The target is a Nif11-like leader peptide domain protein from Synechococcales: MNTTLNPELREQLLVALTNQWASMAEAMDEGDFTPEDFYAIQQTQSDASLISESGCNTDDELNQFINDWFYSGFWIAP

The starting binder is an antibody Fv: VH: QVQLVQSGAEVKKPGASVKVSCKASGYTFTKYNMSWVRQAPGQGLEWMGVIHYTNVPFYAQKLQGRVTMTTDTSTSTAYMELRSLRSDDTAVYYCARLGKGRLDVWGQGTTVTVSS VL: DIQMTQSPSSLSASVGDRVTITCRASEDISDMLSWYQQKPGKAPKLLIYAADTLETGVPSRFSGSGSGTDFTLTISSLQPEDFATYYCQQMYFYWTFGQGTKLEIK

Backbone model:
Amino acid sequence: MNTTLNPELREQLLVALTNQWASMAEAMDEGDFTPEDFYAIQQTQSDASLISESGCNTDDELNQFINDWFYSGFWIAP
Amino acid sequence: QVQLVQSGAEVKKPGASVKVSCKASGYTFTKYNMSWVRQAPGQGLEWMGVIHYTNVPFYAQKLQGRVTMTTDTSTSTAYMELRSLRSDDTAVYYCARLGKGRLDVWGQGTTVTVSS
Amino acid sequence: DIQMTQSPSSLSASVGDRVTITCRASEDISDMLSWYQQKPGKAPKLLIYAADTLETGVPSRFSGSGSGTDFTLTISSLQPEDFATYYCQQMYFYWTFGQGTKLEIK
């Protein structure tokens, strides 16, 4: 798998991961740490770290992950 | 007073399934979520997932598709089922109560042995 | 997954020693880290959460510090009952554990 993302794909992955995190945080009633806080930390991560967090091992899996989570609606990106 | 009591040890063959129970007492079951953690012989702790008392789960990525976690609020009991067992699923399985940002109360553990 | 790497993997120390165990996260996890103690044949026991907050009933010789990626568990004056394996766990995302640090008493 390529560990370098173009800027558009990187942003899509950031939003997808933040939506997934927000879904988990909402379900578990987690309190003071917000989706905006998560997103801000994730923006500082390498492409390889973001891909690793997604659990994806192939480009097809990554595209499916983004399709599953990018428009999920748990978090509205700024 | 807070206590998590797990079901007894299991011996299974590869390909089978196992379902472990965790009965909670001494606290309001619906105020906390439940996590499951396993430990293979001589190895470290591995987080398996977490279940909200309303039956909304989140699973560790490597176990996605093989694990199901549920709760029964009428009996204050959480369940973890692991399917398609392999020999490397041999471990002690723990339930642990999720307090705010931590696993604060643990069950005694359930040994699951998977052998041919 | 976020990888948690503990150092050292094992160590020996004498009663009364100051012991330091470290945990490094593969990415920034804020202060969302807990520490557990496990004795042979027993379930783990929570010591510290939110990097530096001591769980009720845990002796004050245990303390934690750190934020971001580097975290430390300190035992200020080692006691015989502190022989155990210690684990960190990140509580940020998909809550992975470190591999453990086995503490042996000389």
């Amino acid at each position: 798998m390529n560990t370098t993302l173009n800027p558009e794909l990187r942003e899509q992955l950031l939003v997808a991961l933040t939506n997934q995190w927000a879904s988990m945080a909402e379900a578990m009633d987690e309190g003071d740490f917000t989706p905006e806080d998560f997103y801000a930390i994730q923006q500082t991560q390498s492409d390889a770290s973001l891909i690793s967090e997604s659990g994806c091992n192939t480009d097809d899996e990554l595209n499916q992950f983004i399709n599953d989570w990018f428009y999920s609606g748990f978090w509205i990106a700024p | 007073q807070v206590q998590l009591v797990q079901s007894g040890a299991e011996v299974k063959k590869p390909g089978a399934s196992v379902k472990v129970s965790c009965k909670a007492s001494g606290y309001t079951f619906t105020k906390y979520n439940m996590s499951w953690v396993r430990q293979a012989p001589g190895q470290g702790l591995e987080w398996m997932g977490v279940i909200h008392y309303t039956n909304v789960p989140f699973y560790a990525q490597k176990l996605q598709g093989r694990v199901t976690m549920t709760t029964d609020t009428s009996t204050s009991t959480a369940y973890m089922e692991l399917r398609s067992l392999r020999s490397d699923d041999t471990a002690v399985y723990y339930c642990a109560r999720l307090g705010k940002g931590r696993l604060d109360v643990w069950g005694q553990g359930t040994t699951v042995t998977v052998s041919s | 997954d976020i990888q948690m790497t503990q150092s050292p993997s094992s160590l020996s120390a004498s009663v009364g020693d100051r012991v330091t165990i470290t945990c490094r996260a593969s990415e920034d996890i804020s202060d969302m880290l807990s520490w557990y103690q496990q004795k042979p044949g027993k379930a783990p026991k929570l010591l510290i959460y939110a990097a530096d907050t001591l769980e009720t009933g845990v002796p004050s010789r245990f303390s934690g510090s750190g934020s971001g990626t580097d975290f430390t568990l300190t035992i200020s004056s080692l006691q015989p009952e502190d022989f155990a394996t210690y684990y960190c766990q990140q509580m940020y995302f998909y809550w992975t554990f470190g591999q453990g640090t086995k503490l042996e008493i000389k």

Residues are numbered sequentially along each chain, not by an antibody scheme. Every structure and every effect on binding described here is computed rather than measured.

The site is mostly helical and largely hydrophobic. In CDR-L3, light-chain Y92 and F93 cover a patch that includes target W21, F33, F38 and I41, while light-chain Y94 meets target Q20. Light-chain W95 and several heavy-chain residues gather around target M24 and M28, and light-chain D1 and E27 reach a polar edge formed by target Q45, S52 and E53. Each variant is built on, and compared with, the best design so far, called the parent.

## Variant 1: CDR-H2 and CDR-L1

Together, heavy-chain T54→S and N55→D and light-chain M32→Y are predicted to reduce affinity sharply. Neither heavy-chain position has a steady contact in the parent, whereas light-chain M32 rests on target F33. A rigid tyrosine may fit there less easily than a flexible methionine, but the variant has no reliable pose, and the mutations cannot be judged separately.

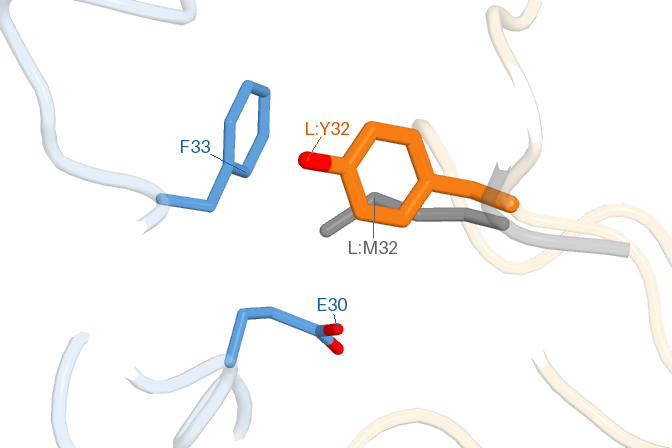
Light-chain M32→Y is shown near target E30 and F33, with the old side chain in gray, the new one in orange and target residues in blue. Dashes in these pictures mark polar contacts in a single prediction; some don't hold up in repeat predictions, and the text doesn't count them.

## Variant 2: leucine at light-chain 93

Under light-chain F93→L, the interface is expected to become much weaker. The parent's ring lies against target Q20, W21, M24 and F38. Leucine is also hydrophobic, yet it yields no convincing complex, which suggests that this patch needs the broad, flat face of phenylalanine.

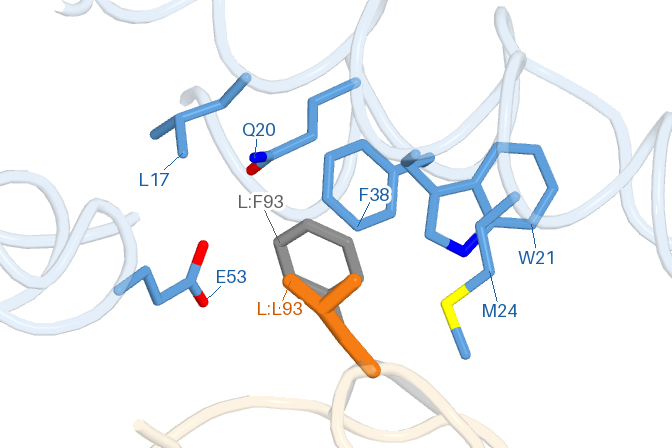
Light-chain F93→L is overlaid on the parent's pose among target L17, Q20, W21, M24, F38 and E53.

## Variant 3: CDR-H2 and light-chain 92

Heavy-chain V50→R and I51→W with light-chain Y92→L seem to diminish predicted affinity greatly. Heavy-chain V50 packs against target M28, which heavy-chain I51 only grazes. Light-chain Y92 covers target F33, F38 and I41 and hydrogen-bonds to target Q42. The new contacts are uncertain, but charge and bulk beside the methionine could hurt, as could losing the ring.

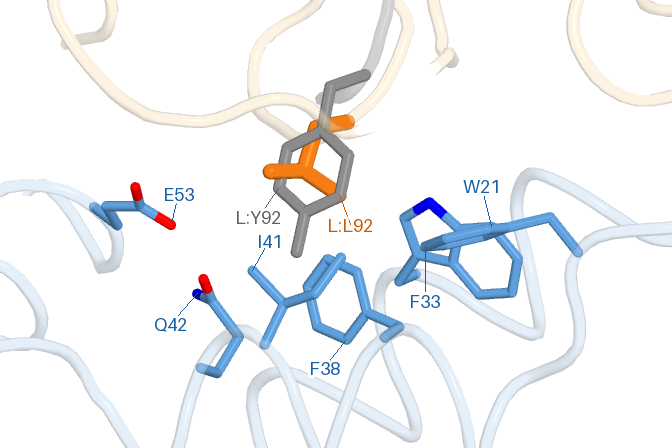
Light-chain Y92→L is shown with target W21, F33, F38, I41 and Q42.

## Variant 4: histidine at light-chain 94

The light-chain Y94→H variant is predicted to perform far worse than the parent. The tyrosine both leans on target Q20 and hydrogen-bonds to it. Histidine's smaller, more polar ring may cover that glutamine poorly, although no dependable pose is available to confirm this.

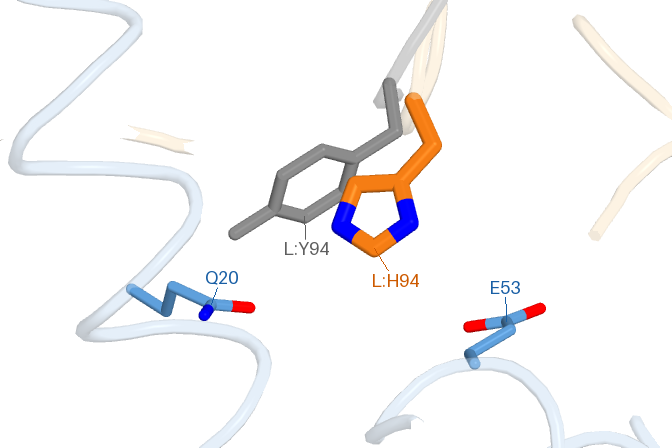
Light-chain Y94→H is shown beside target Q20 and E53.

## Variant 5: CDR-H3, CDR-L1 and CDR-L3

Heavy-chain G101→R comes with light-chain M32→Y and F93→Y, and the computed consequence for complex formation is a large loss. In the parent, heavy-chain G101 just brushes target E30. An arginine might seem a natural partner for that acid, but the model cannot place this variant securely, so no salt bridge is established. Both new tyrosines also bring hydroxyls toward hydrophobic surface, which may be costly.

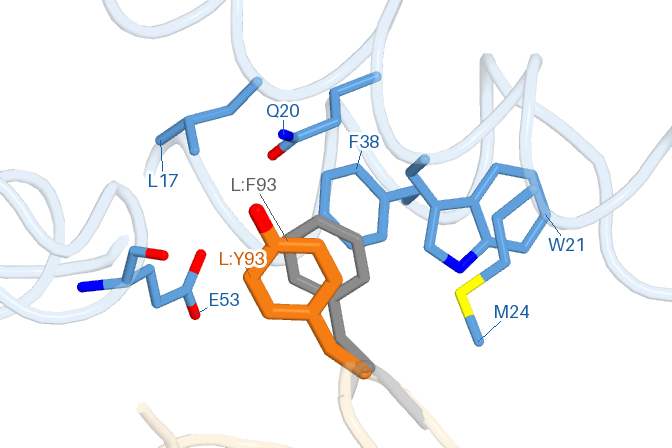
Light-chain F93→Y is overlaid on the parent's pose near target Q20, W21, M24 and F38.

## Variant 6: light-chain 32, 93 and 94

The light-chain mutations M32→Y, F93→Y and Y94→G greatly reduce predicted affinity, leaving no well-defined complex. Glycine removes the side chain that meets target Q20 and probably loosens the loop. The other two mutations also appear in variant 5, so the glycine need not be the cause.

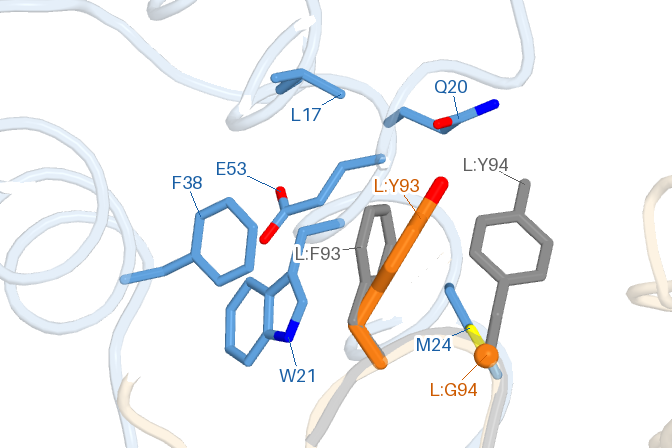
Light-chain F93→Y and Y94→G are overlaid on the parent's pose near target Q20, W21, M24 and F38.

## Variant 7: heavy-chain 52 and CDR-L3

With heavy-chain H52→F and light-chain Y92→H and F93→S, the modelled interface becomes much weaker. Phenylalanine cannot reproduce the hydrogen bond from heavy-chain H52 to the backbone of target A27. The light-chain mutations offer smaller, more polar groups to the patch around target F38. Lost hydrophobic packing is a plausible cause, though the variant's own contacts are unresolved.

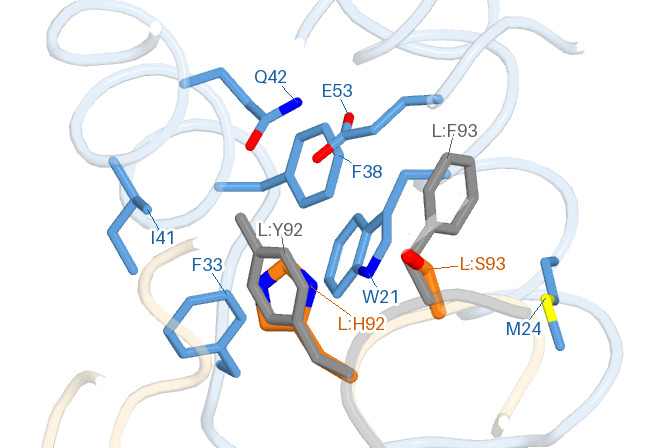
Light-chain Y92→H and F93→S are overlaid on the parent's pose near target W21, M24, F33, F38, I41 and Q42.

## Variant 8: heavy-chain 58 and CDR-L3

Heavy-chain F58→I with light-chain Y94→L and W95→P appears to diminish computed affinity severely. In the parent, heavy-chain F58 touches target S23 and M24, light-chain Y94 meets target Q20, and light-chain W95 covers target M24 and M28. All these rings disappear, and no trustworthy pose remains. Methionines pack well against aromatic faces, so that loss probably matters, and proline may also distort the loop.

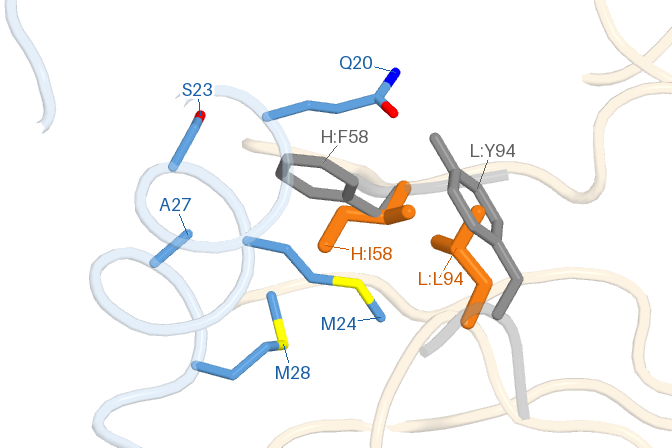
Heavy-chain F58→I and light-chain Y94→L are overlaid on the parent's pose near target Q20, S23, M24, A27 and M28.

## Variant 9: leucine at light-chain 94

Carrying only light-chain Y94→L, this variant is expected to perform worse than the parent. Leucine lacks both the ring and the hydroxyl that tyrosine presents to target Q20, and its placement is uncertain. The drop is milder than with histidine, hinting that hydrophobic surface matters more here than the ability to hydrogen-bond.

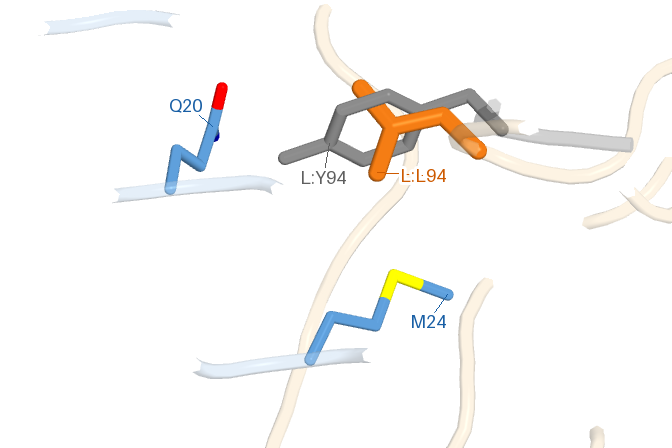
Light-chain Y94→L is shown beside target Q20 and M24.

## Variant 10: isoleucine at light-chain 93

For light-chain F93→I, the predicted result is a large loss of binding, again without a settled pose. Like leucine, isoleucine probably cannot span target Q20, W21, M24 and F38 as the ring does. Hydrophobic residues are not interchangeable when shape matters.

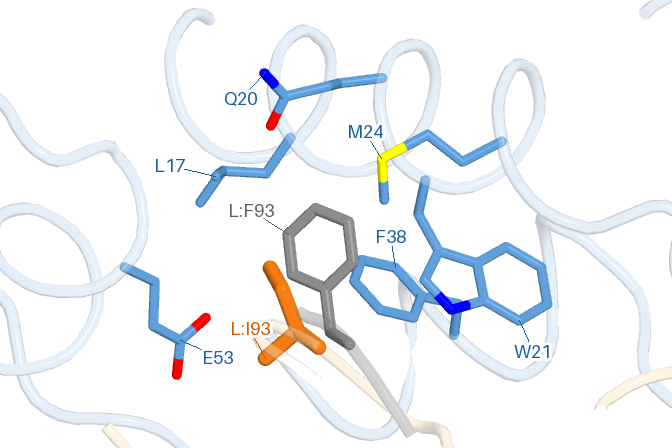
Light-chain F93→I is shown among target L17, Q20, W21, M24, F38 and E53.

## Variant 11: heavy-chain 55 and CDR-L3

Heavy-chain N55→D with light-chain Y92→F and Y94→F enhances predicted affinity, and all three mutations pass into the new parent. Light-chain F92 keeps the packing against target F33, F38 and I41 and the backbone hydrogen bond to target W21, while packing replaces the hydrogen bond to target Q42. Light-chain F94 likewise stays against target Q20 without bonding to it. Heavy-chain 55 makes no lasting contact before or after.

Elsewhere, light-chain E27 and the backbone of light-chain D28 gain hydrogen bonds to target Q45. Heavy-chain H52 loses its bond to target A27, and heavy-chain W47 and F58 lose their packing against target M24 and S23, respectively. The hydroxyls seem dispensable, perhaps because their bonds barely repay the cost of shedding water, but no single mutation can take the credit.

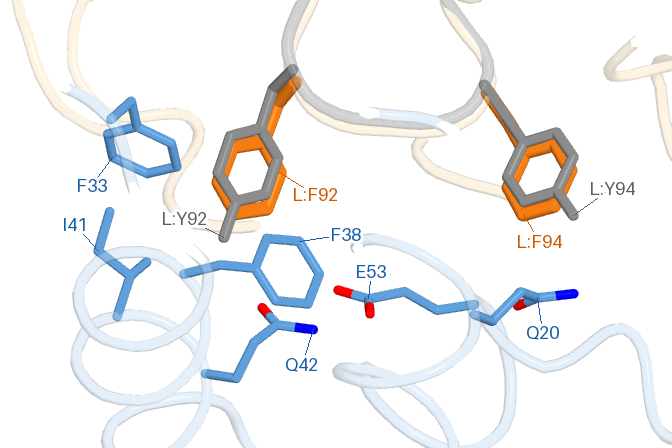
Light-chain Y92→F and Y94→F are shown with target Q20, F33, F38, I41 and Q42.

## Variant 12: tryptophan at light-chain 92

Under light-chain F92→W, the interface is predicted to become much weaker. Tryptophan retains the contacts with target W21, F33, F38 and I41 but leaves target Q42, and light-chain E27 parts from target S49. Heavy-chain W47 and F58 regain their earlier packing. The larger ring may shift the fit, though these modest changes do not fully explain so large a drop.

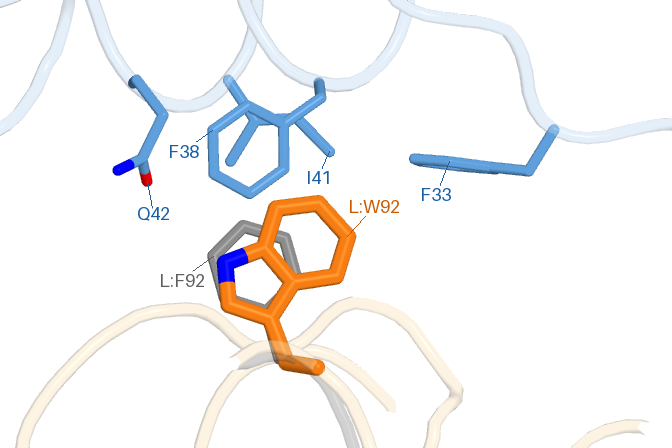
Light-chain F92→W is shown against target F33, F38, I41 and Q42.

## Variant 13: leucine at light-chain 92

Light-chain F92→L seems to diminish modelled affinity. Leucine still meets target W21, F33 and F38 but no longer reaches target I41 or Q42. Light-chain D1 and D28 each lose a backbone hydrogen bond, to target S52 and Q45 respectively, and light-chain E27 leaves target S49. Leucine is apparently too small to bridge the whole patch.

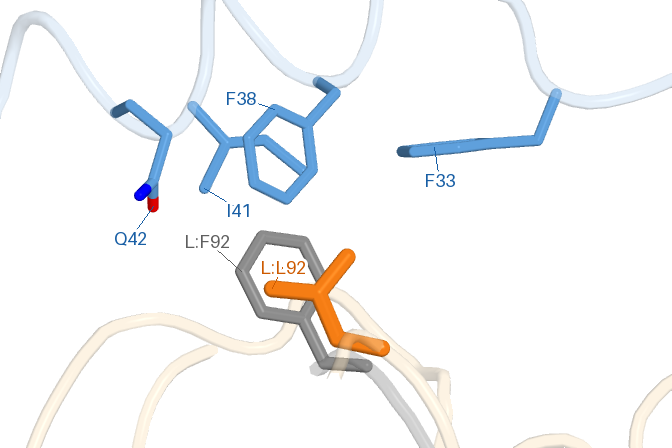
Light-chain F92→L is shown against target F33, F38, I41 and Q42.

## Variant 14: threonine at heavy-chain 57

The heavy-chain P57→T variant is predicted to perform better than the parent, and replaces it. Proline has no steady contact, and threonine only skims target M24 and A27, but light-chain W95 gains a hydrogen bond to target E30. The benefit may therefore be indirect: releasing proline's backbone constraint could let the Fv settle differently.

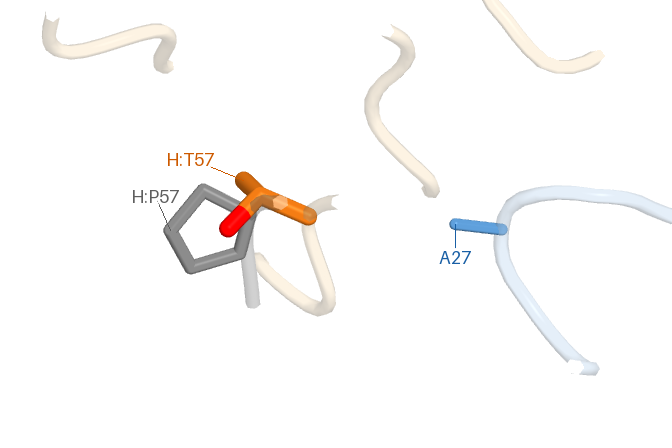
Heavy-chain P57→T is shown near target A27.

## Variant 15: heavy-chain 54 and 55, light-chain 92

Heavy-chain T54→S and D55→G accompany light-chain F92→Y, and the computed effect on binding is a large loss. The tyrosine hydrogen-bonds to target Q42 and, through its backbone, to target W21. Heavy-chain 54 loses a faint contact with target E26, and heavy-chain 55 remains unengaged. Heavy-chain N33 and V50 move their packing from target A27 to M28, and the former loses its bond to the backbone of target E26. Either the hydroxyl or a looser CDR-H2 could be responsible, but restoring a hydrogen bond evidently guarantees nothing.

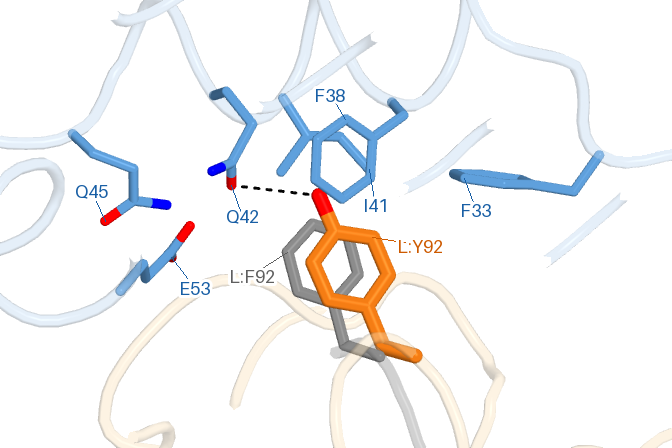
Light-chain F92→Y is shown with target F33, F38, I41, Q42 and Q45.

## Variant 16: heavy-chain 101, light-chain 28 and 93

Heavy-chain G101→K with light-chain D28→E and F93→L strongly reduces predicted affinity. The lysine only grazes target M28 and D29, and the glutamate repeats the aspartate's contacts with target I41 and Q45. The leucine keeps target F38 and E53 but loses target Q20 and W21. Light-chain F94 also leaves target Q20, while light-chain D1 and W95 each lose a hydrogen bond. Variant 2 makes the leucine the likeliest cause.

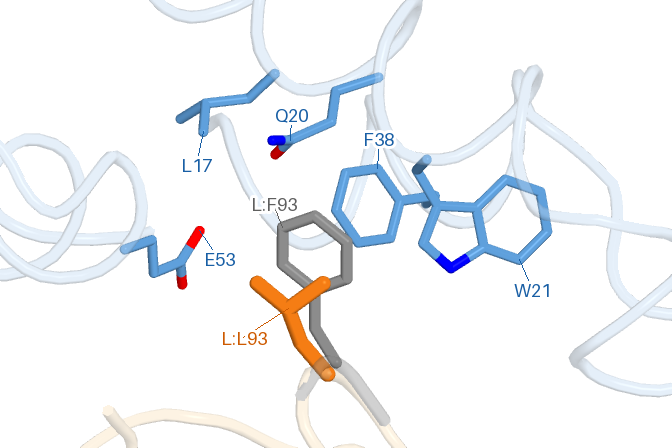
Light-chain F93→L is shown among target L17, Q20, W21, F38 and E53.

## Variant 17: aspartate at light-chain 93

With light-chain F93→D, the interface is expected to become far weaker. The parent's ring contacts target Q20, W21, F38 and E53, whereas the variant has no credible pose. A short carboxylate would probably be both poorly solvated among the aromatics and repelled by target E53.

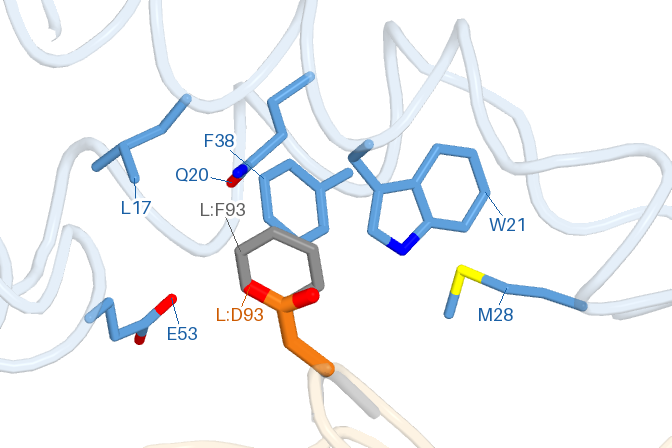
Light-chain F93→D is shown among target L17, Q20, W21, M28, F38 and E53.

## The resulting design

The best design is variant 14, which carries heavy-chain N55→D and P57→T and light-chain Y92→F and Y94→F: VH: QVQLVQSGAEVKKPGASVKVSCKASGYTFTKYNMSWVRQAPGQGLEWMGVIHYTDVTFYAQKLQGRVTMTTDTSTSTAYMELRSLRSDDTAVYYCARLGKGRLDVWGQGTTVTVSS VL: DIQMTQSPSSLSASVGDRVTITCRASEDISDMLSWYQQKPGKAPKLLIYAADTLETGVPSRFSGSGSGTDFTLTISSLQPEDFATYYCQQMFFFWTFGQGTKLEIK

It is predicted to bind far better than the starting Fv, although its modelled interface is only moderately certain.

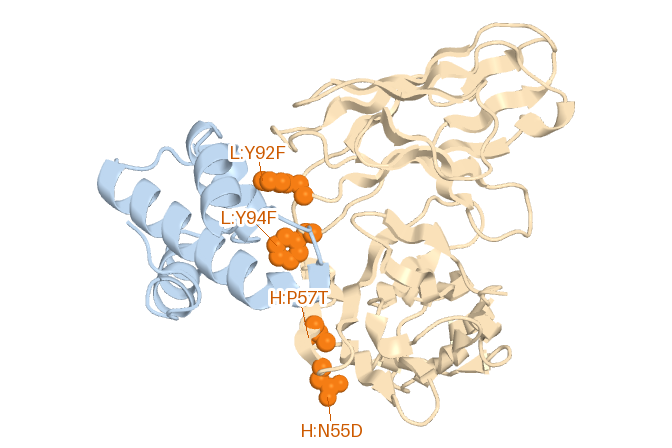
The whole final complex is shown with the target in pale blue, the binder in pale orange and the side chains that differ from the start as orange spheres.

## What the target wants

The predictions favor an aromatic CDR-L3, with phenylalanine at light-chain 92, 93 and 94. Light-chain F92 spans target F33, F38, I41 and Q42, where leucine seems too small and tryptophan too large. Light-chain F93 covers target Q20, W21, F38 and E53, and every variant that replaces it fares far worse. Light-chain F94 lays a hydrophobic ring against target Q20. Light-chain W95, never mutated alone, packs against target M28 and hydrogen-bonds to target E30.

Around this core, hydrophobic heavy-chain F58 and L98 cover the target's methionines. Polar heavy-chain N33 and H52 hold the stretch at target E26 and A27, while light-chain D1, E27 and D28 bond to the edge at target S52 and Q45. Threonine is favored over proline at heavy-chain 57, despite making little contact.

The predictions argue against trading the CDR-L3 rings for aliphatic, small polar or charged side chains, and against assuming that an extra hydrogen bond outweighs a well-fitted ring.